Mutating a nanobody against Spo0A

The target is the C-terminal region of the clostridial sporulation initiation factor Spo0A: MTKQEKAEGEHMRKVYRLIRQLGMTSKYKGYYYVAEAVMMSMELQDYPIKITKDIYPHLAKKFKSTPVNIEHDIRTVINVCWTANKETMDRIAGYPLRYRPTNSEFVDMLAYYLVQTEYEEEEEQNPLMGNPQFKACQNLSGGL

The starting binder is a nanobody of 112 residues: EVQLVESGGGLVQAGGSLRLSCVASGIGSSLGLMAWYRQPPGNERDWVATIRNGKPYYADSVKGRFTVSRDNAKNTLYLQMNSLEPEDTATYYCWDIVKEIWGQGTLVTVSS

Predicted structure:
């Protein structure tokens, strides 16, 4: 298993752990769509991600659906999370959400939260990565 | 061990300005997803501002008067407070959302 494949496996585990904390379960098709969308957003350097242009076509192809159905299924699971775990959504967003987030906002906030979590874990395992100059450069790129 | 240290608090007359700083220190000390909170005397901590991926968010009570920013090279979070009112009197805390770490706080007193 390559170093990149191991890292992607760790990312996917963290993504599913987070969306389960939000109250998503595998009974919703959107559970899988959100996980993949967040993974794609974490891997892209262009942040914030444009979900309708960059993600929906990929998900529609992968899951043998349509962009419209992908959008609807993601919105459904966001509504579930909003109803069941708004407090957790606010914590991940970092501020009290006034309105239910859009699909794009939701994927964006999860991806950003997880990127920050992973970066902190890498610092603990490799203290040299804690250099403020290194982190300052990465922050502007919207990704790792 | 990561620590957050706020500074820049003090006594200021209404209408004045202050700039608060929050510096992260220690091994593994990069600023993550950061917020400012404040605790008015005898009250609970209230959310003030968050900076998320370069975009700021504000509580309604401070919108247009306060500006949150960060300097990643200095590992420092800032809160520029303008047009201060007596109701802004509080201990201000920075909060690292991912690490779940509070700073020690810096007292801001706004006199009328």
């Amino acid at each position: 298993m390559t170093k990149q494949e191991k890292a992607e496996g760790e990312h996917m585990r963290k993504v599913y752990r987070l969306i389960r904390q939000l109250g998503m379960t595998s009974k919703y098709k959107g559970y899988y769509y959100v996980a993949e969308a967040v993974m794609m957003s974490m891997e892209l350097q262009d942040y914030p991600i444009k979900i309708t242009k960059d993600i929906y076509p990929h998900l529609a192809k992968k899951f043998k659906s349509t962009p419209v159905n992908i959008e609807h299924d993601i919105r459904t699971v966001i509504n579930v999370c909003w109803t069941a775990n708004k407090e957790t959504m606010d914590r991940i967003a970092g501020y009290p959400l006034r309105y239910r987030p859009t699909n794009s906002e939701f994927v964006d906030m999860l991806a950003y939260y997880l990127v920050q979590t992973e970066y902190e874990e890498e610092e603990e395992q490799n203290p040299l990565m804690g250099n403020p100059q290194f982190k300052a450069c990465q922050n502007l790129s919207g990704g790792l | 061990e990561v620590q957050l240290v706020e500074s820049g608090g003090g006594l200021v007359q209404a209408g004045g300005s202050l700039r608060l700083s929050c510096v992260a220190s220690g091994i593994g000390s990069s600023l993550g997803l950061m917020a400012w909170y404040r605790q008015p005397p005898g009250n609970e901590r209230d959310w003030v501002a968050t900076i998320r991926n370069g975009k700021p968010y504000y509580a309604d009570s401070v919108k247009g008067r306060f500006t949150v920013s960060r300097d990643n090279a200095k590992n420092t979070l800032y809160l520029q407070m303008n047009s201060l009112e007596p109701e802004d009197t509080a201990t201000y805390y920075c909060w690292d959302i991912v690490k779940e770490i509070w700073g020690q706080g810096t007292l801001v007193t706004v006199s009328s």

The site is mostly helical. The target's Tyr112, Tyr113, Gln116 and Thr117 lead into an acidic stretch holding Glu120, Glu123 and Glu124, and a neighbouring loop supplies Gly94, Tyr95, Pro96 and Arg98. Initially the binder's CDR1 and CDR3 lie mainly along the helical surface, while CDR2 spans from the target's Tyr112 to the loop, which the framework also touches.

All structures here are models, and each verdict on binding comes from computation rather than experiment. Numbering is sequential along each chain, not by an antibody scheme. Every mutation is in the binder, and each mutant is built on and compared with the parent, the best design so far.

The first mutant combines Ser29Gly, Ser30Lys, Gly32Asp and Thr50Ile, and is predicted to be severely damaging. It cannot be placed reliably on the target. In the parent, Ser30 hydrogen-bonds to the target's Glu123 and Lys135, and Thr50 to the backbone of target Gly94. Isoleucine has no hydroxyl to offer, and Asp32 would bring negative charge near target Glu120. Either could matter, but the mutations cannot be separated.

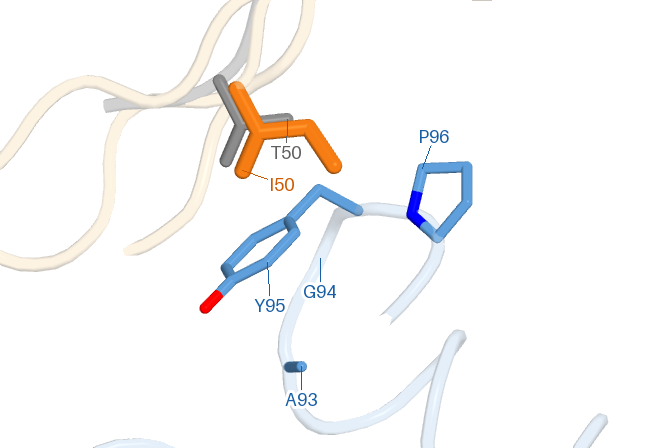
Thr50Ile, laid onto the parent's pose, near target Gly94 and Tyr95, with the old side chain gray, the new one orange and target residues blue. Only one of the repeated predictions is pictured each time, with dashes for its possible hydrogen bonds; a bond that most other predictions lack is treated as absent in the text.

Asn53Thr with Ile97Val is predicted to be very harmful, and no dependable complex emerges. The parent's Asn53 rests against target Tyr112 and hydrogen-bonds to it through its own backbone, while Ile97 covers target Gly94. A branched threonine may strain the CDR2 turn, and the shorter valine may leave a gap.

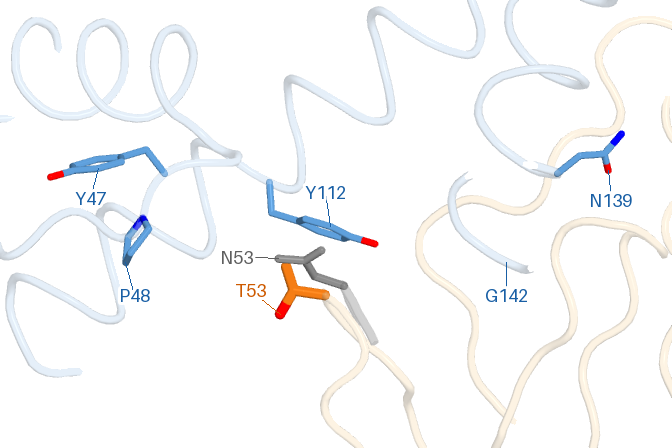
Asn53Thr beside target Tyr112, Tyr47 and Pro48.

Pairing Asp96Trp with Ile97Thr is predicted to be highly damaging. Removing Asp96 should relieve repulsion from target Glu120, yet the model finds no convincing pose. Tryptophan may be too bulky, or threonine too small and polar to replace isoleucine over target Gly94.

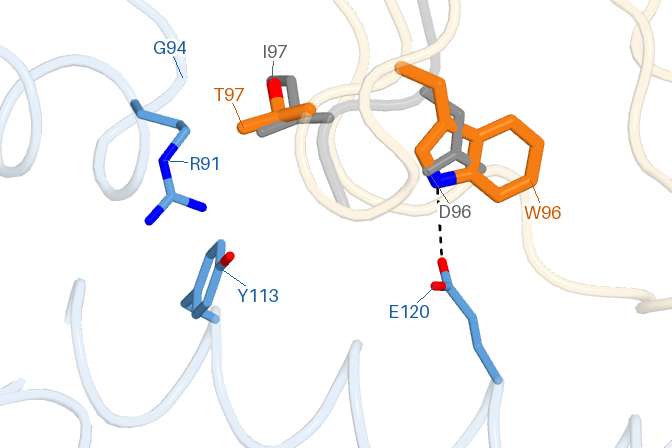
Ile97Thr and Asp96Trp with target Gly94, Tyr113 and Glu120.

For Ser29Thr, Thr50Val, Arg52Asp and Asn53Leu together, the prediction is strongly harmful, with no trustworthy placement. The parent's Arg52 lies against target Met109 and Tyr112 and hydrogen-bonds to the backbone of target Ala93. Aspartate is much shorter and oppositely charged, and valine lacks the hydroxyl of Thr50, so CDR2 plausibly loses several holds at once.

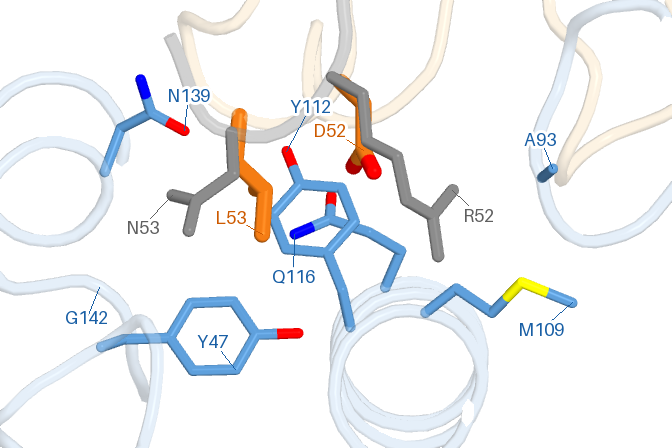
Arg52Asp and Asn53Leu, laid onto the parent's pose, near target Ala93, Met109 and Tyr112.

Gly28Val with Arg52Leu is predicted to be severely damaging and leaves the pose undetermined. Leucine cannot donate the arginine's hydrogen bond. Gly28 only grazes target Glu123, but valine there could restrict the CDR1 backbone, so the cause remains ambiguous.

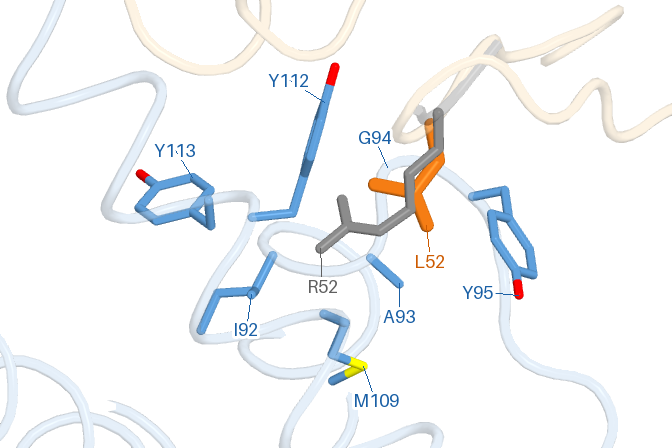
Arg52Leu, laid onto the parent's pose, among target Ala93, Met109 and Tyr112.

Arg52His alone is predicted to be very harmful, again without a reliable complex. This isolates position 52. Histidine can form hydrogen bonds, but it is shorter and mostly uncharged, which suggests that arginine's reach or charge is needed.

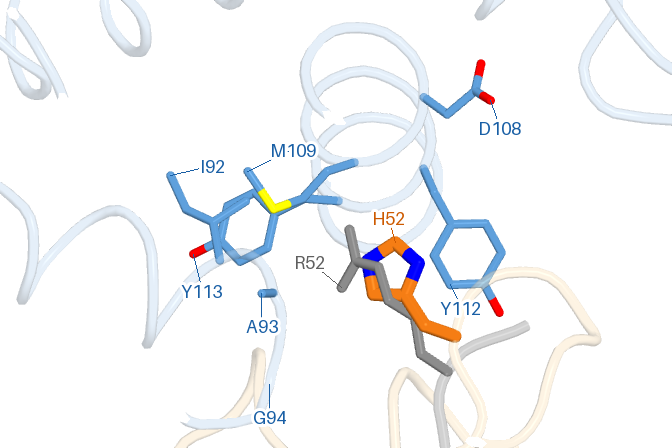
Arg52His with target Ala93, Asp108, Met109 and Tyr112.

Asn53Gly is predicted to be advantageous, and this mutant becomes the parent. Position 53 gives up its side-chain contact with target Tyr112 but keeps the backbone hydrogen bond. The binder shifts, so that the Gly32 backbone also bonds to that tyrosine, Ile27 meets target Glu124 and Ser30 meets target Glu120. Ser30 loses its bond to target Glu123, Lys99 trades its salt bridge from target Glu120 to Glu124, and Arg52 now pairs with target Asp108. Removing the side chain probably lets the loops settle more comfortably around the tyrosine.

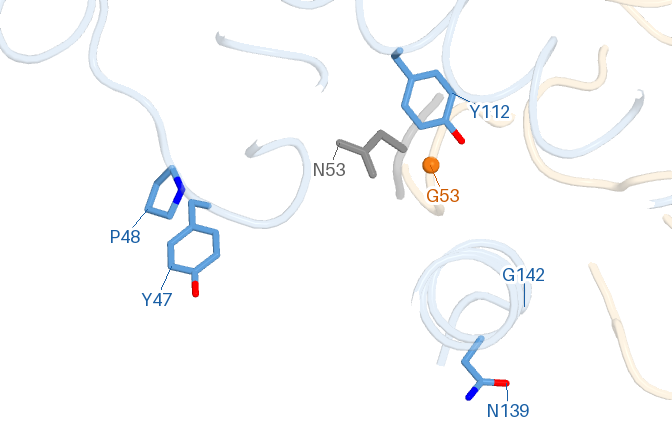
Asn53Gly beside target Tyr112, Tyr47 and Pro48.

The set Ile27His, Leu33Val, Asp96Tyr and Val98Trp is predicted to be highly damaging, and no credible pose results. In the parent, Leu33 touches target Tyr112, and Val98 fits against target Tyr113, Thr117 and Glu120. Shrinking the former may open a cavity and greatly enlarging the latter may cause a clash, though no mutation is tested alone.

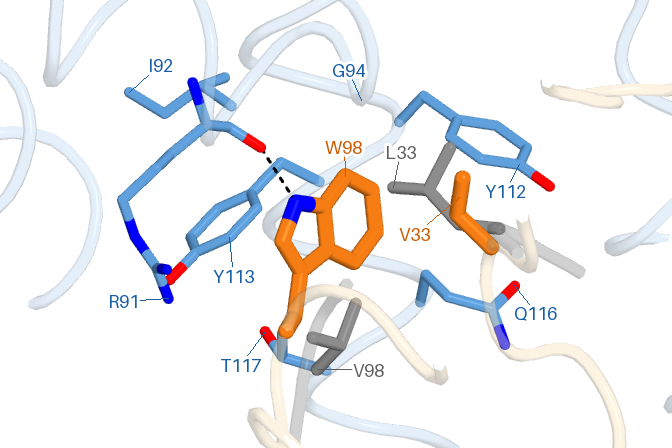
Val98Trp and Leu33Val with target Tyr112, Tyr113, Gln116 and Thr117.

Arg52His, now on the Gly53 parent, is predicted to be severely harmful. The pose is once more unreliable. Here the arginine lies on target Tyr112 and forms a salt bridge with target Asp108, a combination histidine is poorly suited to reproduce.

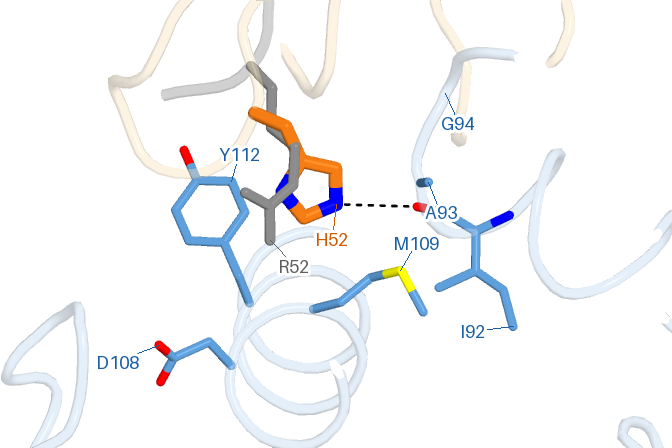
Arg52His near target Asp108, Met109 and Tyr112.

Ser29Pro plus Thr50Leu is predicted to be very damaging, with no settled binding mode. Leucine removes the hydroxyl that bonds to the backbone of target Gly94, as did the other replacements of Thr50. Each had companion mutations, however, and here proline could distort CDR1.

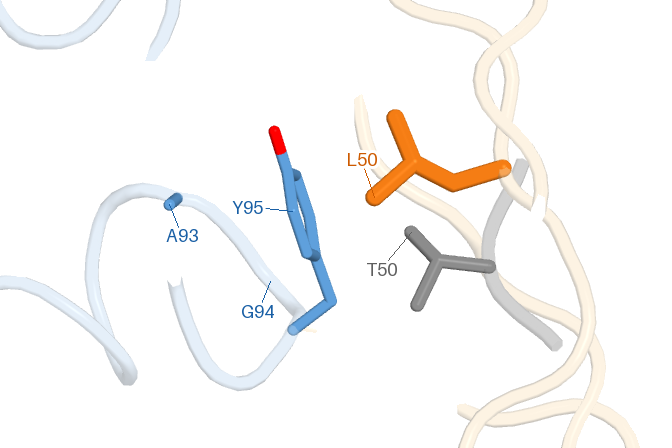
Thr50Leu against target Ala93, Gly94 and Tyr95.

Gly32Asn, Tyr57Ile, Val98Ile and Lys99Arg are together predicted to be tolerated, with about the same standing as the parent, which is kept. Asn32 retains the backbone bond to target Tyr112 and adds a hydrogen bond to target Gln116. Ile57 still touches target Tyr95, Ile98 exchanges target Thr117 for Gln116, and Arg99 bridges target Glu120 and Glu124. As the pose shifts, Ser30 leaves target Glu120. Extra polar contacts need not bring a net gain.

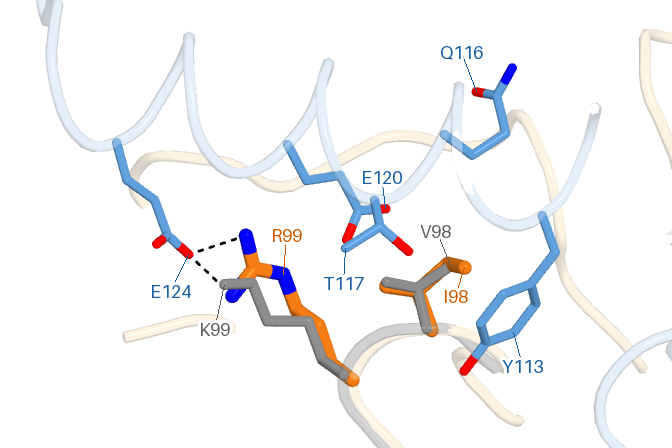
Val98Ile and Lys99Arg with target Tyr113, Gln116, Glu120 and Glu124.

Arg52Val is predicted to be harmful. A complex still forms in the model, with valine against target Tyr95 and Tyr112, but the salt bridge to target Asp108 is gone. The binder moves, and Ile27, Ser30 and Gly32 lose the contacts gained with Gly53. Nonpolar contact apparently cannot replace a long, charged side chain.

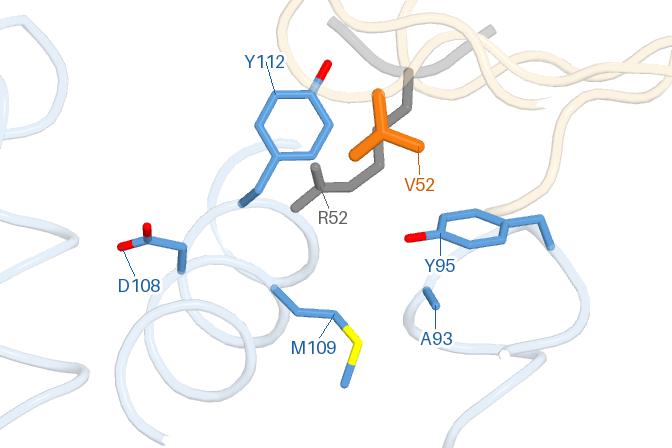
Arg52Val among target Tyr95, Asp108 and Tyr112.

The single mutation Ser30Glu is predicted to be strongly damaging. Serine sat against target Glu120, whereas glutamate ends up close to target Glu123. In the shifted pose, both Ile27 and the Lys99 salt bridge let go of target Glu124. Repulsion from the acidic stretch is the likely cause.

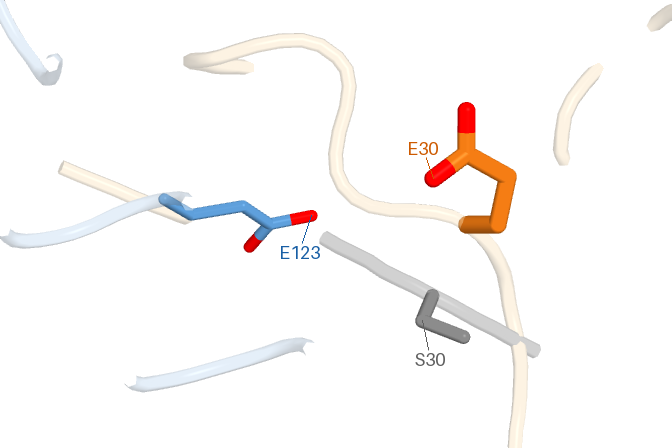
Ser30Glu near target Glu123, with the parent laid onto the new pose.

Leu33Phe with Val98Ile is predicted to be helpful, and the pair is carried forward. Phenylalanine keeps the contact with target Tyr112 and extends to target Ala93 and Gly94. Isoleucine adds target Gln116 to the valine's contacts with target Tyr113, Thr117 and Glu120. Both modest enlargements seem to fill available space, and their shares of the gain are unknown.

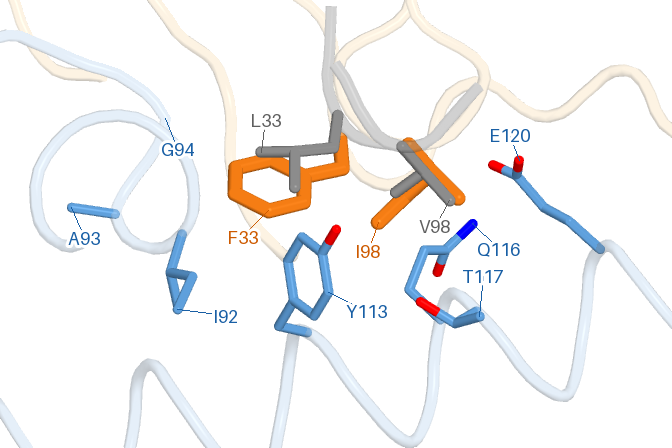
Val98Ile and Leu33Phe with target Ala93, Gly94, Tyr113 and Gln116.

Ser29Val, Gly32Asn, Met34Ala and Asp96Lys are jointly predicted to be advantageous, giving a new parent. Lys96 turns a like-charge encounter with target Glu120 into a salt bridge. The pose adjusts, Phe33 reaches target Tyr113 and Gln116, and Ser30 leaves target Glu120 to bond through its backbone to target Glu123. Position 32 loses its backbone bond to target Tyr112, Val29 hardly meets the target, and Ala34 has no steady contact. The charge reversal is an attractive explanation, but it is not isolated.

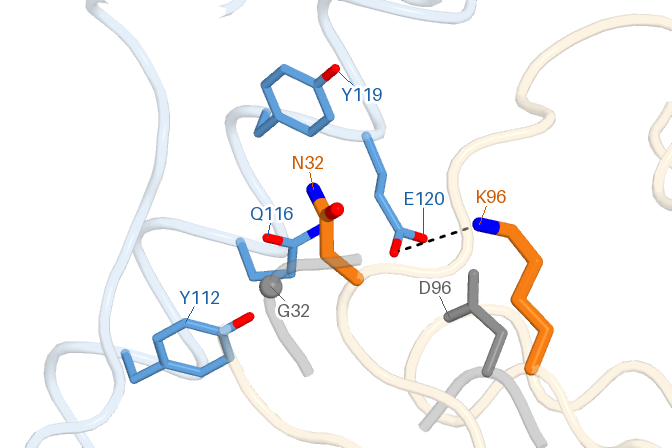
Gly32Asn and Asp96Lys with target Tyr112, Gln116 and Glu120.

Ile98Leu with Lys99Arg is predicted to be harmless but no improvement, so the parent stays. Leucine touches the same target residues as isoleucine. Arginine gives up the lysine's salt bridge to target Glu124 at little apparent cost, suggesting that this bridge is not essential.

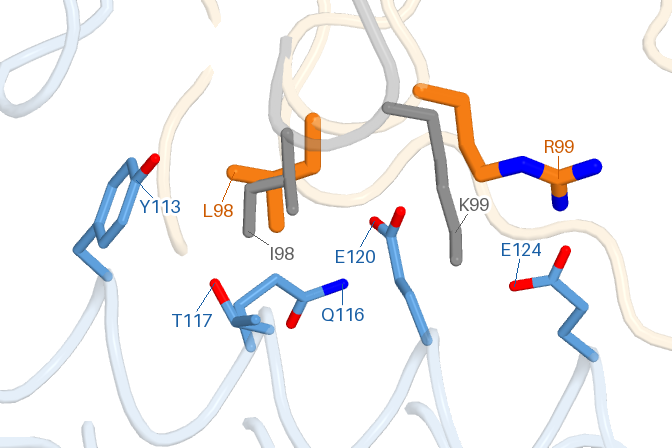
Ile98Leu and Lys99Arg with target Tyr113, Thr117, Glu120 and Glu124.

The best design carries Ser29Val, Gly32Asn, Leu33Phe, Met34Ala, Asn53Gly, Asp96Lys and Val98Ile. It is predicted to be far better than the start, with a confidently modelled interface: EVQLVESGGGLVQAGGSLRLSCVASGIGVSLNFAAWYRQPPGNERDWVATIRGGKPYYADSVKGRFTVSRDNAKNTLYLQMNSLEPEDTATYYCWKIIKEIWGQGTLVTVSS

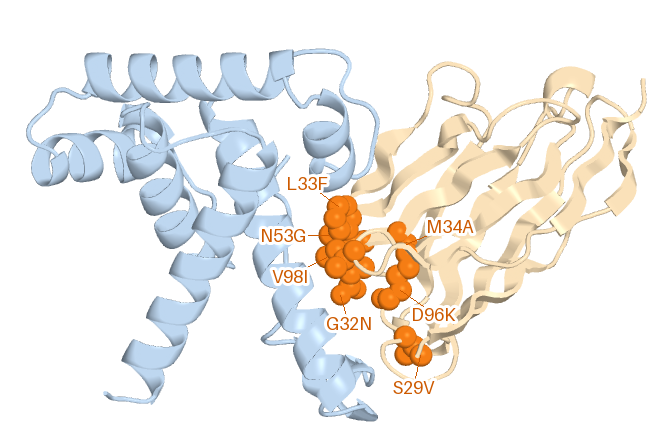
The final complex, with the target pale blue, the binder pale orange and the side chains that differ from the start as orange spheres.

The predictions favor a binder built around the target's Tyr112. The clearest preferences are arginine at binder position 52, which finally lies on that tyrosine and bonds to the backbone of target Ala93, and glycine at 53. With evidence only from combined mutations, they also favor phenylalanine at 33 and a medium aliphatic residue, isoleucine or leucine, at 98 against target Tyr113, Gln116 and Thr117.

At the target's loop, the favored design keeps Thr50 and Ile97 on target Gly94, Trp47 and Tyr57 on target Tyr95, and Asp60 paired with target Arg98, although none was varied alone. Facing the target's glutamates, it has serine at 30 and positive side chains at 96 and 99. The predictions argue most firmly against replacing Arg52 or putting an acid at 30, and more tentatively against losing the Thr50 hydroxyl, shrinking Ile97, or placing large aromatics at 96 and 98.